# A nanobody against a PadR-family protein from Pyrobaculum

The surface covered by this nanobody was made of helices and loops rich in tryptophan and phenylalanine, with a few polar and charged residues among them. It belonged to a Pyrobaculum protein containing a PadR transcription regulator N-terminal domain. All structures were predicted, and effects on binding were judged from those models rather than measured.

Target sequence: MGPPPWAFISRRGLREVVLWLLSDRPMNGAEIIRAVEDFTWGFWRPSPGSVYPLLKQLEAEGLVSKRPDGRYELTESGRSAVKLIPWIRGPRLGAPRSIAEIIDELESWAMYITDVAITEPDRIAPYRERIRRIGELLSKI

Starting nanobody: DVQLQESGGGLVQAGGSLRLSCAASGSGTIILLSGWWRQAPGKEREFVARIALNGLTDLADSVKGRFTISIDSAENTLALQMNRLKPEDTAVYYCFARSRRSYWGQGTQVTVSS

The predicted pose of the binder on its target:
Amino acid sequence: MGPPPWAFISRRGLREVVLWLLSDRPMNGAEIIRAVEDFTWGFWRPSPGSVYPLLKQLEAEGLVSKRPDGRYELTESGRSAVKLIPWIRGPRLGAPRSIAEIIDELESWAMYITDVAITEPDRIAPYRERIRRIGELLSKI
Amino acid sequence: DVQLQESGGGLVQAGGSLRLSCAASGSGTIILLSGWWRQAPGKEREFVARIALNGLTDLADSVKGRFTISIDSAENTLALQMNRLKPEDTAVYYCFARSRRSYWGQGTQVTVSS
Repeated sequence: MGPPPWAFISRRGLREVVLWLLSDRPMNGAEIIRAVEDFTWGFWRPSPGSVYPLLKQLEAEGLVSKRPDGRYELTESGRSAVKLIPWIRGPRLGAPRSIAEIIDELESWAMYITDVAITEPDRIAPYRERIRRIGELLSKI
Repeated sequence: DVQLQESGGGLVQAGGSLRLSCAASGSGTIILLSGWWRQAPGKEREFVARIALNGLTDLADSVKGRFTISIDSAENTLALQMNRLKPEDTAVYYCFARSRRSYWGQGTQVTVSS
């Protein structure tokens, strides 16, 4: 993963912002919209048509759960996802991780995918070809 | 906590161009809005340009058509391209960024001579 520019985030930027906001406290869709509006001095007010489907998607992915009061909160998986959100860093913003760090992460995710393939094979099935291509790429080293 | 540092200012003749850059350092936040303000001697600081995380941009009327704000992914910097500069553009230019709070740079001087 390359470092993000100036926190400029494509269409998926709203997803990362929502996860980031929820890492601070549980919020419903209206509170999320208001927070983004407040933080941008009114310049950006996300639409409910963007926010509410995203919250449902995040819930379906297991990253958030809806409380009885209607606010969403991060699951344990959601908190892990927030830690991966790119942050602004010093000169060469988000200086590349060391090769060792990159290898550690790759190994951890490979172990996770392998475990999921054993216990929940249907979750991996759509991605088998992509995984195979990744393996072929790495084998050239 | 975010620290901002501007660069690219200098002396240029009217009609010329300059490109300002703003580098950010720090951790633990997402920048949702960033941009540029400027302050000429004896005047109040005025808005120049802004860009939000969703890609929307806005520029002050006095610089529309001449200035462009962008994020340089390769250098991870906020940029202000200033073309067809006028003596009236002479000012200290400040980078700002908004997250849960505001962050400001120290400023870079732009001087446009006639």

Numbering runs sequentially along each chain, without an antibody numbering scheme. All mutations were in the nanobody's binding loops, CDR1 to CDR3, and each mutant was made from, and compared with, the best design so far.

## CDR1 and CDR3 on the aromatic surface

The first mutant combined Thr29→Ser and Leu32→Phe in CDR1. Thr29 had grazed target Trp20, while Leu32 had rested against target Trp20, Val36, Phe39 and Thr40. Predicted affinity decreased, and the starting design was kept. Ser29 remained peripheral, and Phe32 reached target Val17 but left Val36 and Thr40 as the nanobody shifted. A rigid ring may have fitted this hollow less well than leucine.

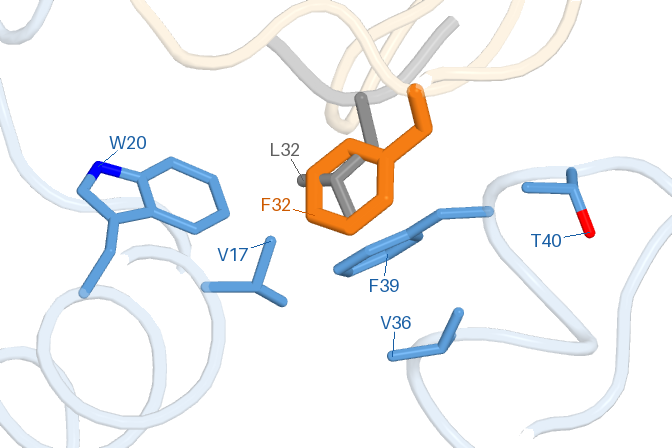
Leu32→Phe near target Val17, Trp20, Val36, Phe39 and Thr40, with the old side chain gray, the new one orange and target residues blue. Here and below, any dashes link polar atoms that lie close in one sampled model; the discussion ignores those that don't recur across predictions.

Next came Ile30→Leu in CDR1 and Arg98→Asn in CDR3. Ile30 had touched target Glu16, Val17, Trp20 and Ile85; Arg98 had lain against target Phe39 and Trp41, hydrogen bonding to the backbone of Asp38 and Phe39. The calculation favored this mutant, which became the best design so far. Leu30 met target Trp6, Val17 and Trp20, while Asn98 kept the Phe39 hydrogen bond and Trp41 contact. The nanobody shifted, bringing its Cys22 against target Phe8 and its Leu53 into a backbone hydrogen bond with target Arg11. Either mutation could have allowed this apparently better seating.

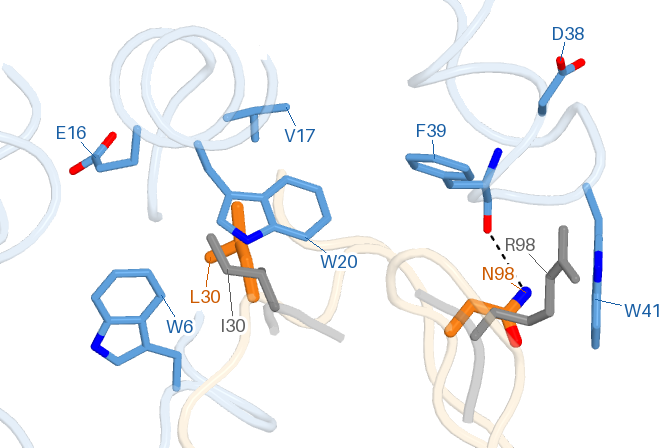
Ile30→Leu and Arg98→Asn with target Trp6, Val17, Trp20, Asp38, Phe39 and Trp41.

Phe96→Trp and Asn98→Trp enlarged CDR3 residues that both touched target Trp41, the asparagine also bonding to the target backbone. The mutant was strongly disfavored by the calculation and set aside. No reliable complex emerged, perhaps because the bulky indole rings crowded a surface already occupied by target aromatics.

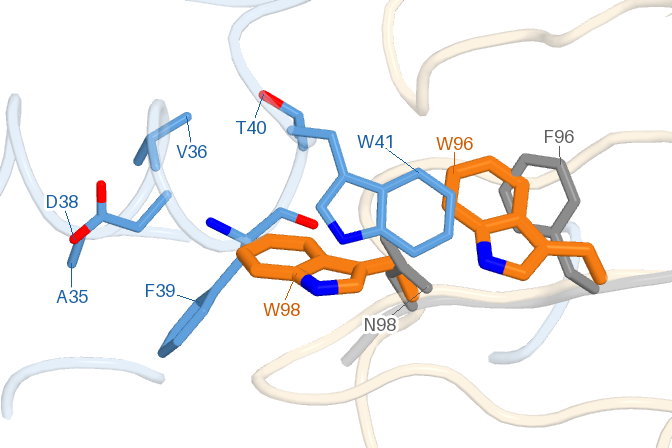
Phe96→Trp and Asn98→Trp, laid onto the earlier design's pose, near target Phe39, Thr40 and Trp41.

Ser34→Gly removed a CDR1 side chain lying against target Phe8, while Asn98→Arg restored the original residue beside target Phe39 and Trp41. This mutant was predicted to bind more weakly and was dropped. Arg98 recovered its old contacts, but the nanobody moved, losing contacts with target Phe8 and the backbone bond to Arg11. Those losses may have outweighed the extra hydrogen bonding.

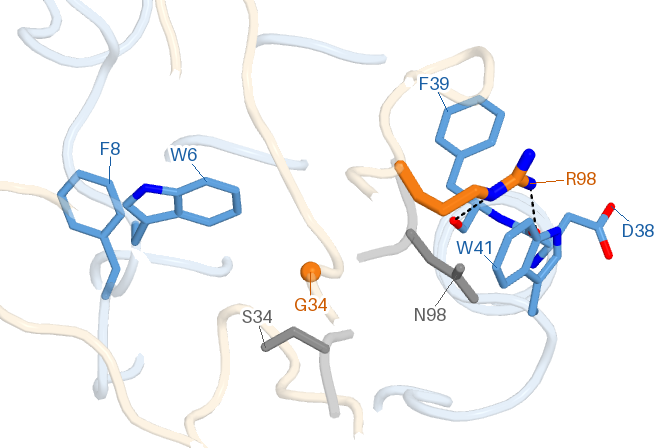
Ser34→Gly and Asn98→Arg with target Trp6, Phe8, Asp38, Phe39 and Trp41.

In CDR3, Asn98→Gly was paired with Ser99→Thr. Asn98 had bonded to the backbone of target Phe39, and Ser99 had only brushed target Trp20 and Phe39. Predicted affinity decreased sharply, so neither was kept. The complex could not be modelled with confidence; glycine may have loosened the loop as well as removing a polar side chain.

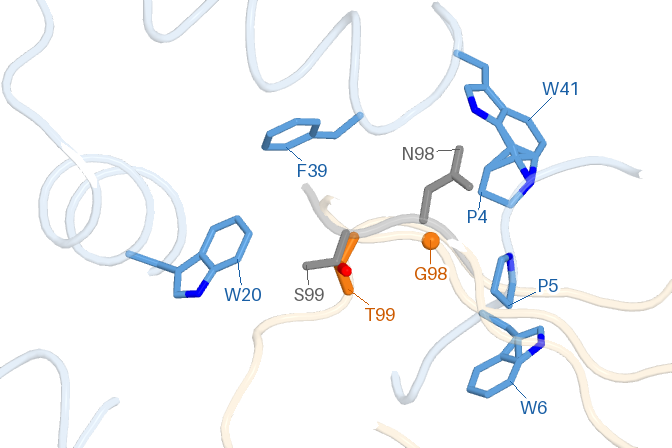
Asn98→Gly and Ser99→Thr with target Trp6, Trp20, Phe39 and Trp41.

Leu30→Ile reversed the earlier change against target Trp6, Val17 and Trp20, and Ser102→Asp altered a CDR3 residue that skimmed target Trp41. The pair was predicted to bind much more weakly and was discarded. Asp102 hydrogen bonded to Trp41, but Ile30 lost Trp6, and the shifted nanobody gave up its Arg11 backbone bond and the contact of its Leu33 with Trp41. A new hydrogen bond apparently could not compensate for altered seating.

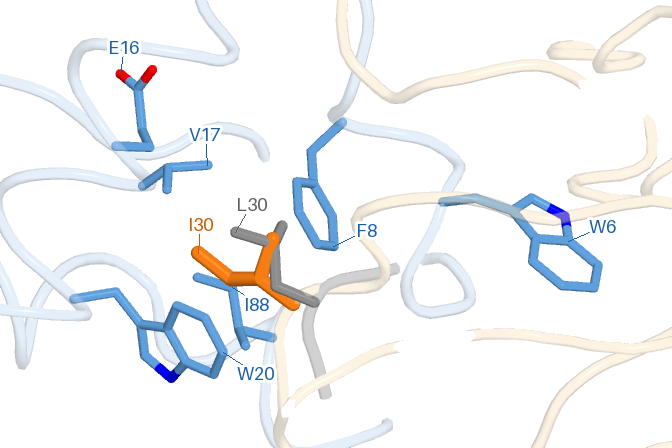
Leu30→Ile with target Trp6, Phe8, Val17 and Trp20.

## CDR2 and the target's N-terminal loop

Gly28→Asp changed a CDR1 position just within reach of target Trp6. Alongside it, Leu53→Val shortened a CDR2 residue that touched target Ile9 and Arg12 and shared a backbone hydrogen bond with Arg11. Predicted affinity increased, making this the best design so far. Asp28 stayed peripheral, whereas Val53 lay against target Arg12 and Trp44, its backbone now bonding to Arg12. Nanobody Ile31 also gained target Phe8. The shorter side chain may have let the loops nest better, although a contribution from Asp28 could not be excluded.

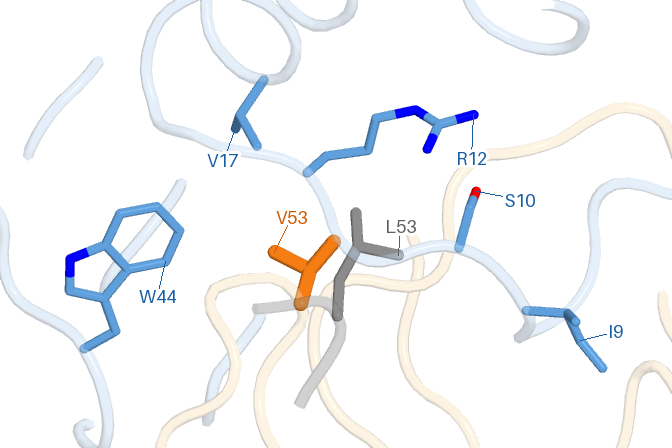
Leu53→Val with target Ile9, Ser10, Arg12, Val17 and Trp44.

## The helix bearing target Trp20 and Asp24

Ser34→Thr added a methyl group beside target Phe8, and Arg100→Ser shortened a CDR3 residue. Arg100 had stretched across target Trp20 and Phe39, bonding to the Trp20 backbone and forming a salt bridge with Asp24. The calculation strongly disfavored the mutant, and it was not retained. Thr34 still touched Phe8, but Ser100 kept only Phe39. Losing arginine's reach and positive charge was the likeliest cause.

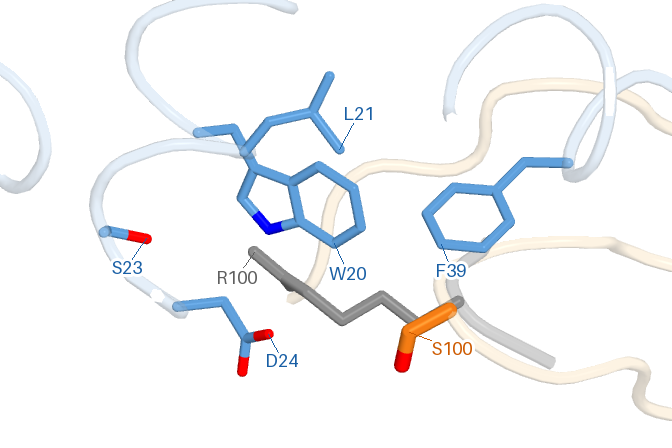
Arg100→Ser with target Trp20, Leu21, Ser23, Asp24 and Phe39.

Leu30→Tyr and Ile31→Met were made together in CDR1, where Leu30 had touched target Trp6, Val17 and Trp20, and Ile31 had touched target Ala7 and Phe8. A large decrease in predicted affinity ruled them out. Tyr30 spread to target Ile9, Glu16 and Ile85 but left Trp6, while Met31 traded its partners for Trp6. Nanobody Cys22 also lost Phe8, suggesting that broader contact at position 30 did not make up for a poorer hold on the target loop.

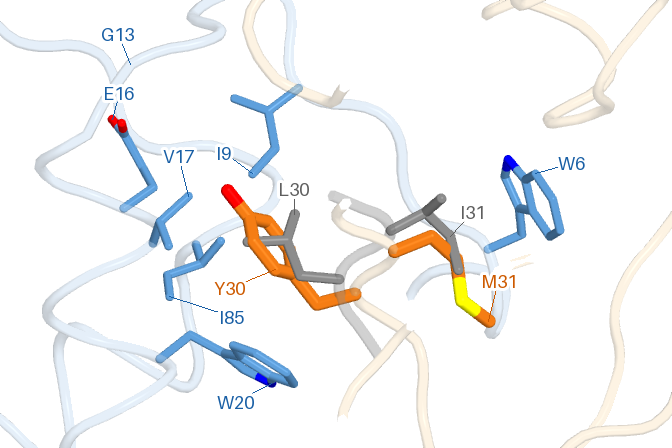
Leu30→Tyr and Ile31→Met with target Trp6, Ile9, Glu16, Val17, Trp20 and Ile85.

Thr29→Ile accompanied Leu30→Met. Thr29 had made only glancing contact with target Trp6, Ala7 and Trp20, while Leu30 had sat among Trp6, Val17 and Trp20. Binding was predicted to be weaker, and the mutant was dropped. Ile29 remained marginal; Met30 reached target Arg12 and Glu16 but lost Trp6. As with isoleucine and tyrosine here, leaving that tryptophan may have been costly.

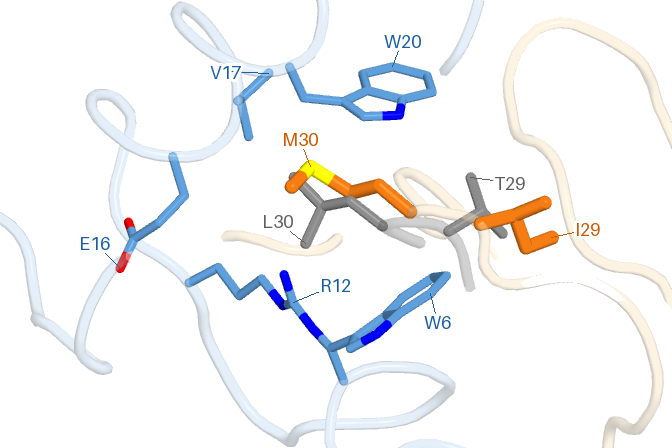
Thr29→Ile and Leu30→Met with target Trp6, Arg12, Glu16, Val17 and Trp20.

## Around target Phe39, Trp41 and Phe43

Leu32→Phe was tried again, now with Leu33→Asp. Leu32 had leaned on target Trp20 and Phe39, and Leu33, also in CDR1, on target Thr40, Trp41 and Phe43. This combination was heavily disfavored by the calculation and rejected. Its placement was uncertain, but burying a carboxylate among aromatic rings would be expected to carry a large cost in lost hydration.

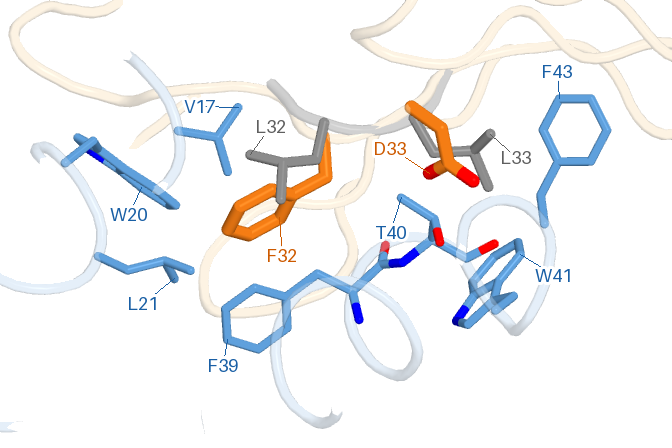
Leu32→Phe and Leu33→Asp, laid onto the earlier design's pose, near target Trp20, Phe39, Thr40, Trp41 and Phe43.

Thr29→Gly removed a side chain at the fringe of target Trp6, Ala7 and Trp20, while Asp58→Ile replaced a CDR2 residue touching target Phe43. Predicted affinity decreased greatly, and both were abandoned. There was no dependable model, and the earlier contacts did not explain the loss.

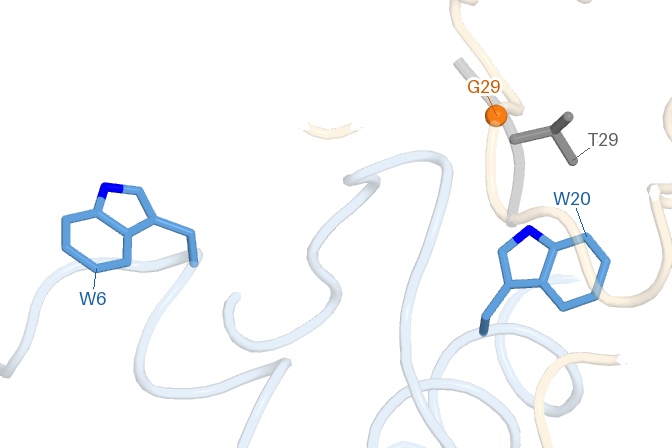
Thr29→Gly with target Trp6 and Trp20.

Ser27→Asn altered a CDR1 residue that grazed target Trp6, and Leu33→Met changed the side chain against target Thr40, Trp41 and Phe43. Predicted affinity was essentially unchanged, so the best design so far stood. Asn27 made no consistent contact, Met33 kept all of leucine's partners, and nanobody Ser73 gained a hydrogen bond to target Ser10. Position 33 seemed to tolerate another nonpolar side chain of similar size.

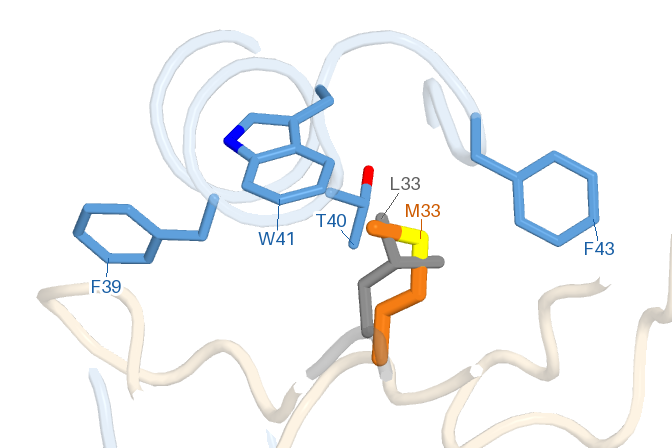
Leu33→Met with target Phe39, Thr40, Trp41 and Phe43.

Leu32→Ala and Ser34→Gly trimmed side chains that had touched target Trp20 and Phe39, and target Phe8, respectively. The mutant was predicted to bind far more weakly and was not kept. Both new residues made only faint contact. Nanobody Val53 reached target Ile9 and Val17 but lost its backbone bond to Arg12, and nanobody Arg100 left Phe39. The small residues probably left the interface underfilled.

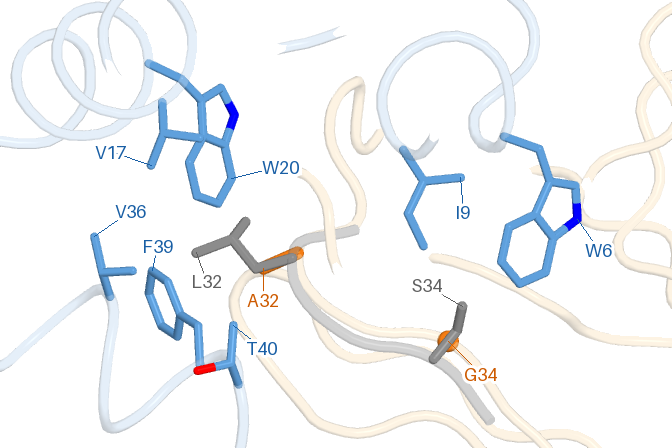
Leu32→Ala and Ser34→Gly with target Trp6, Ile9, Trp20, Phe39 and Thr40.

## CDR3 and the neighboring loops

Ile31→Leu, against target Ala7 and Phe8, was combined with Arg100→Glu, which reversed the charge paired with target Asp24. The calculation strongly disfavored this mutant, and it was set aside. Leu31 preserved its contacts, whereas Glu100 lost target Trp20 and placed a negative charge near Asp24. Repulsion in place of a salt bridge probably accounted for much of the decrease.

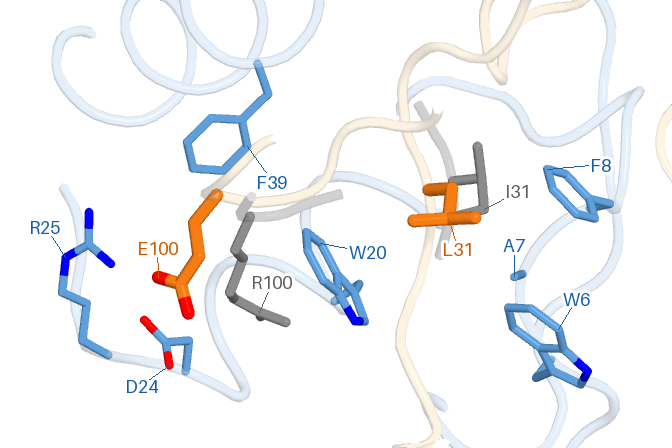
Ile31→Leu and Arg100→Glu with target Ala7, Phe8, Trp20, Asp24 and Phe39.

Ser34→Asp introduced a charge beside target Phe8, and Ser99→Asn enlarged a residue in light contact with target Trp20 and Phe39. Predicted affinity decreased steeply, and neither was carried forward. No convincing arrangement was found, possibly because aspartate was hard to accommodate against a nonpolar ring.

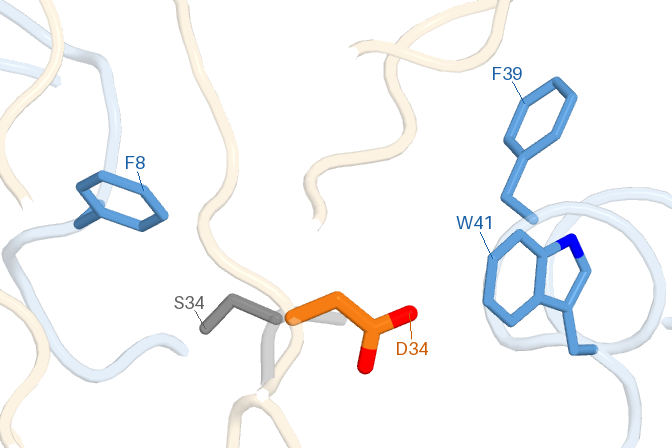
Ser34→Asp, laid onto the earlier design's pose, with target Phe8, Phe39 and Trp41.

Arg50→Lys changed a CDR2 residue lying on target Phe43, while Asn98→Ile replaced the residue touching target Trp41 and bonding to the Phe39 backbone. Much weaker binding was predicted, so the pair was discarded. The binding mode was unresolved. Isoleucine's side chain cannot hydrogen bond, and lysine lacks arginine's flat group for stacking on rings; either could have mattered.

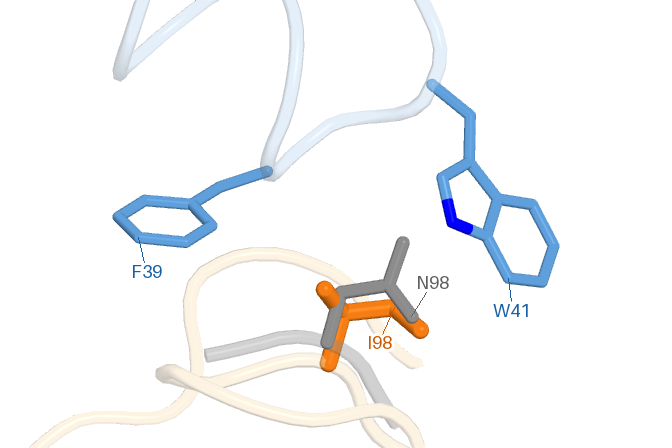
Asn98→Ile with target Phe39 and Trp41.

Leu32→Lys put a charge between target Trp20 and Phe39, and Arg100→Thr shortened the residue that spanned those rings and paired with target Asp24. This mutant was strongly disfavored and was not adopted. It gave no trustworthy complex, plausibly because it disturbed a nonpolar contact while also removing the salt bridge.

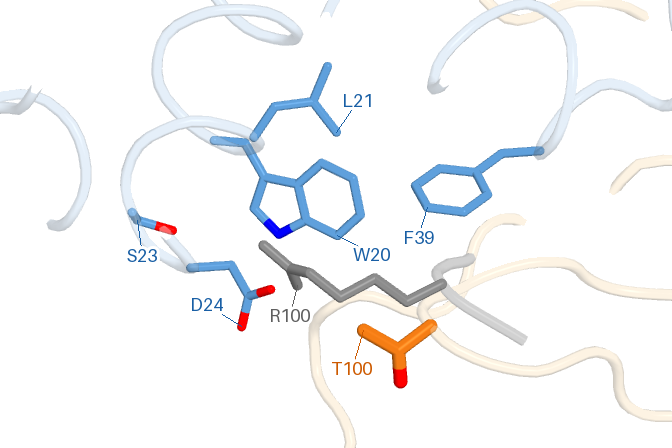
Arg100→Thr, laid onto the earlier design's pose, with target Trp20, Leu21, Ser23, Asp24 and Phe39.

## What the target wants from a binder

The best design overall carried Gly28→Asp, Ile30→Leu, Leu53→Val and Arg98→Asn. It was predicted to bind much more tightly than the starting nanobody, with moderate confidence in the modelled interface.

Final nanobody: DVQLQESGGGLVQAGGSLRLSCAASGSDTLILLSGWWRQAPGKEREFVARIAVNGLTDLADSVKGRFTISIDSAENTLALQMNRLKPEDTAVYYCFANSRRSYWGQGTQVTVSS

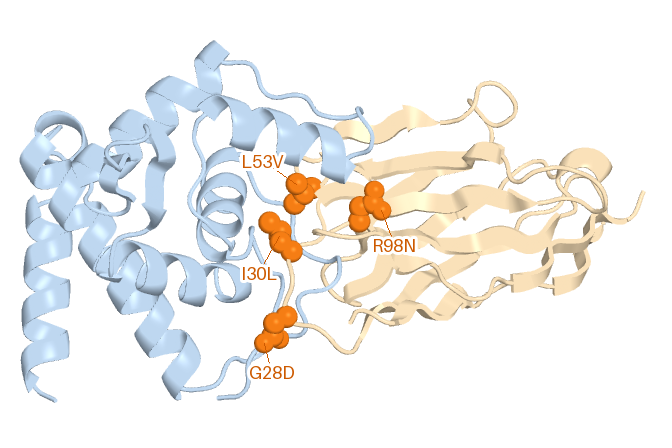
The whole final complex, with the target pale blue, the nanobody pale orange and side chains that differ from the start shown as orange spheres.

Because mutations came in pairs, preferences at single positions remained inferences. The predictions favored medium-sized nonpolar side chains along CDR1: Leu30 against target Trp6, Val17 and Trp20; Ile31 against Ala7 and Phe8; Leu32 against Trp20 and Phe39; and leucine or methionine at 33 against Thr40, Trp41 and Phe43. Nanobody Ser34 fitted beside target Phe8, and no mutant replacing it was favored.

In CDR2, the predictions favored compact Val53, with its backbone bonded to target Arg12, and the retention of Arg50 and Asp58 beside target Phe43. In CDR3, they favored Phe96 against target Trp41, a small polar Asn98 bonded to the target Phe39 backbone, and a long, positive Arg100 reaching across target Trp20 to Asp24.

The changes to avoid, on these predictions, were larger rings at nanobody positions 30, 32, 96 and 98, charges at 32 to 34, side chains trimmed away at 32, 34 or 98, and a short or acidic residue at 100.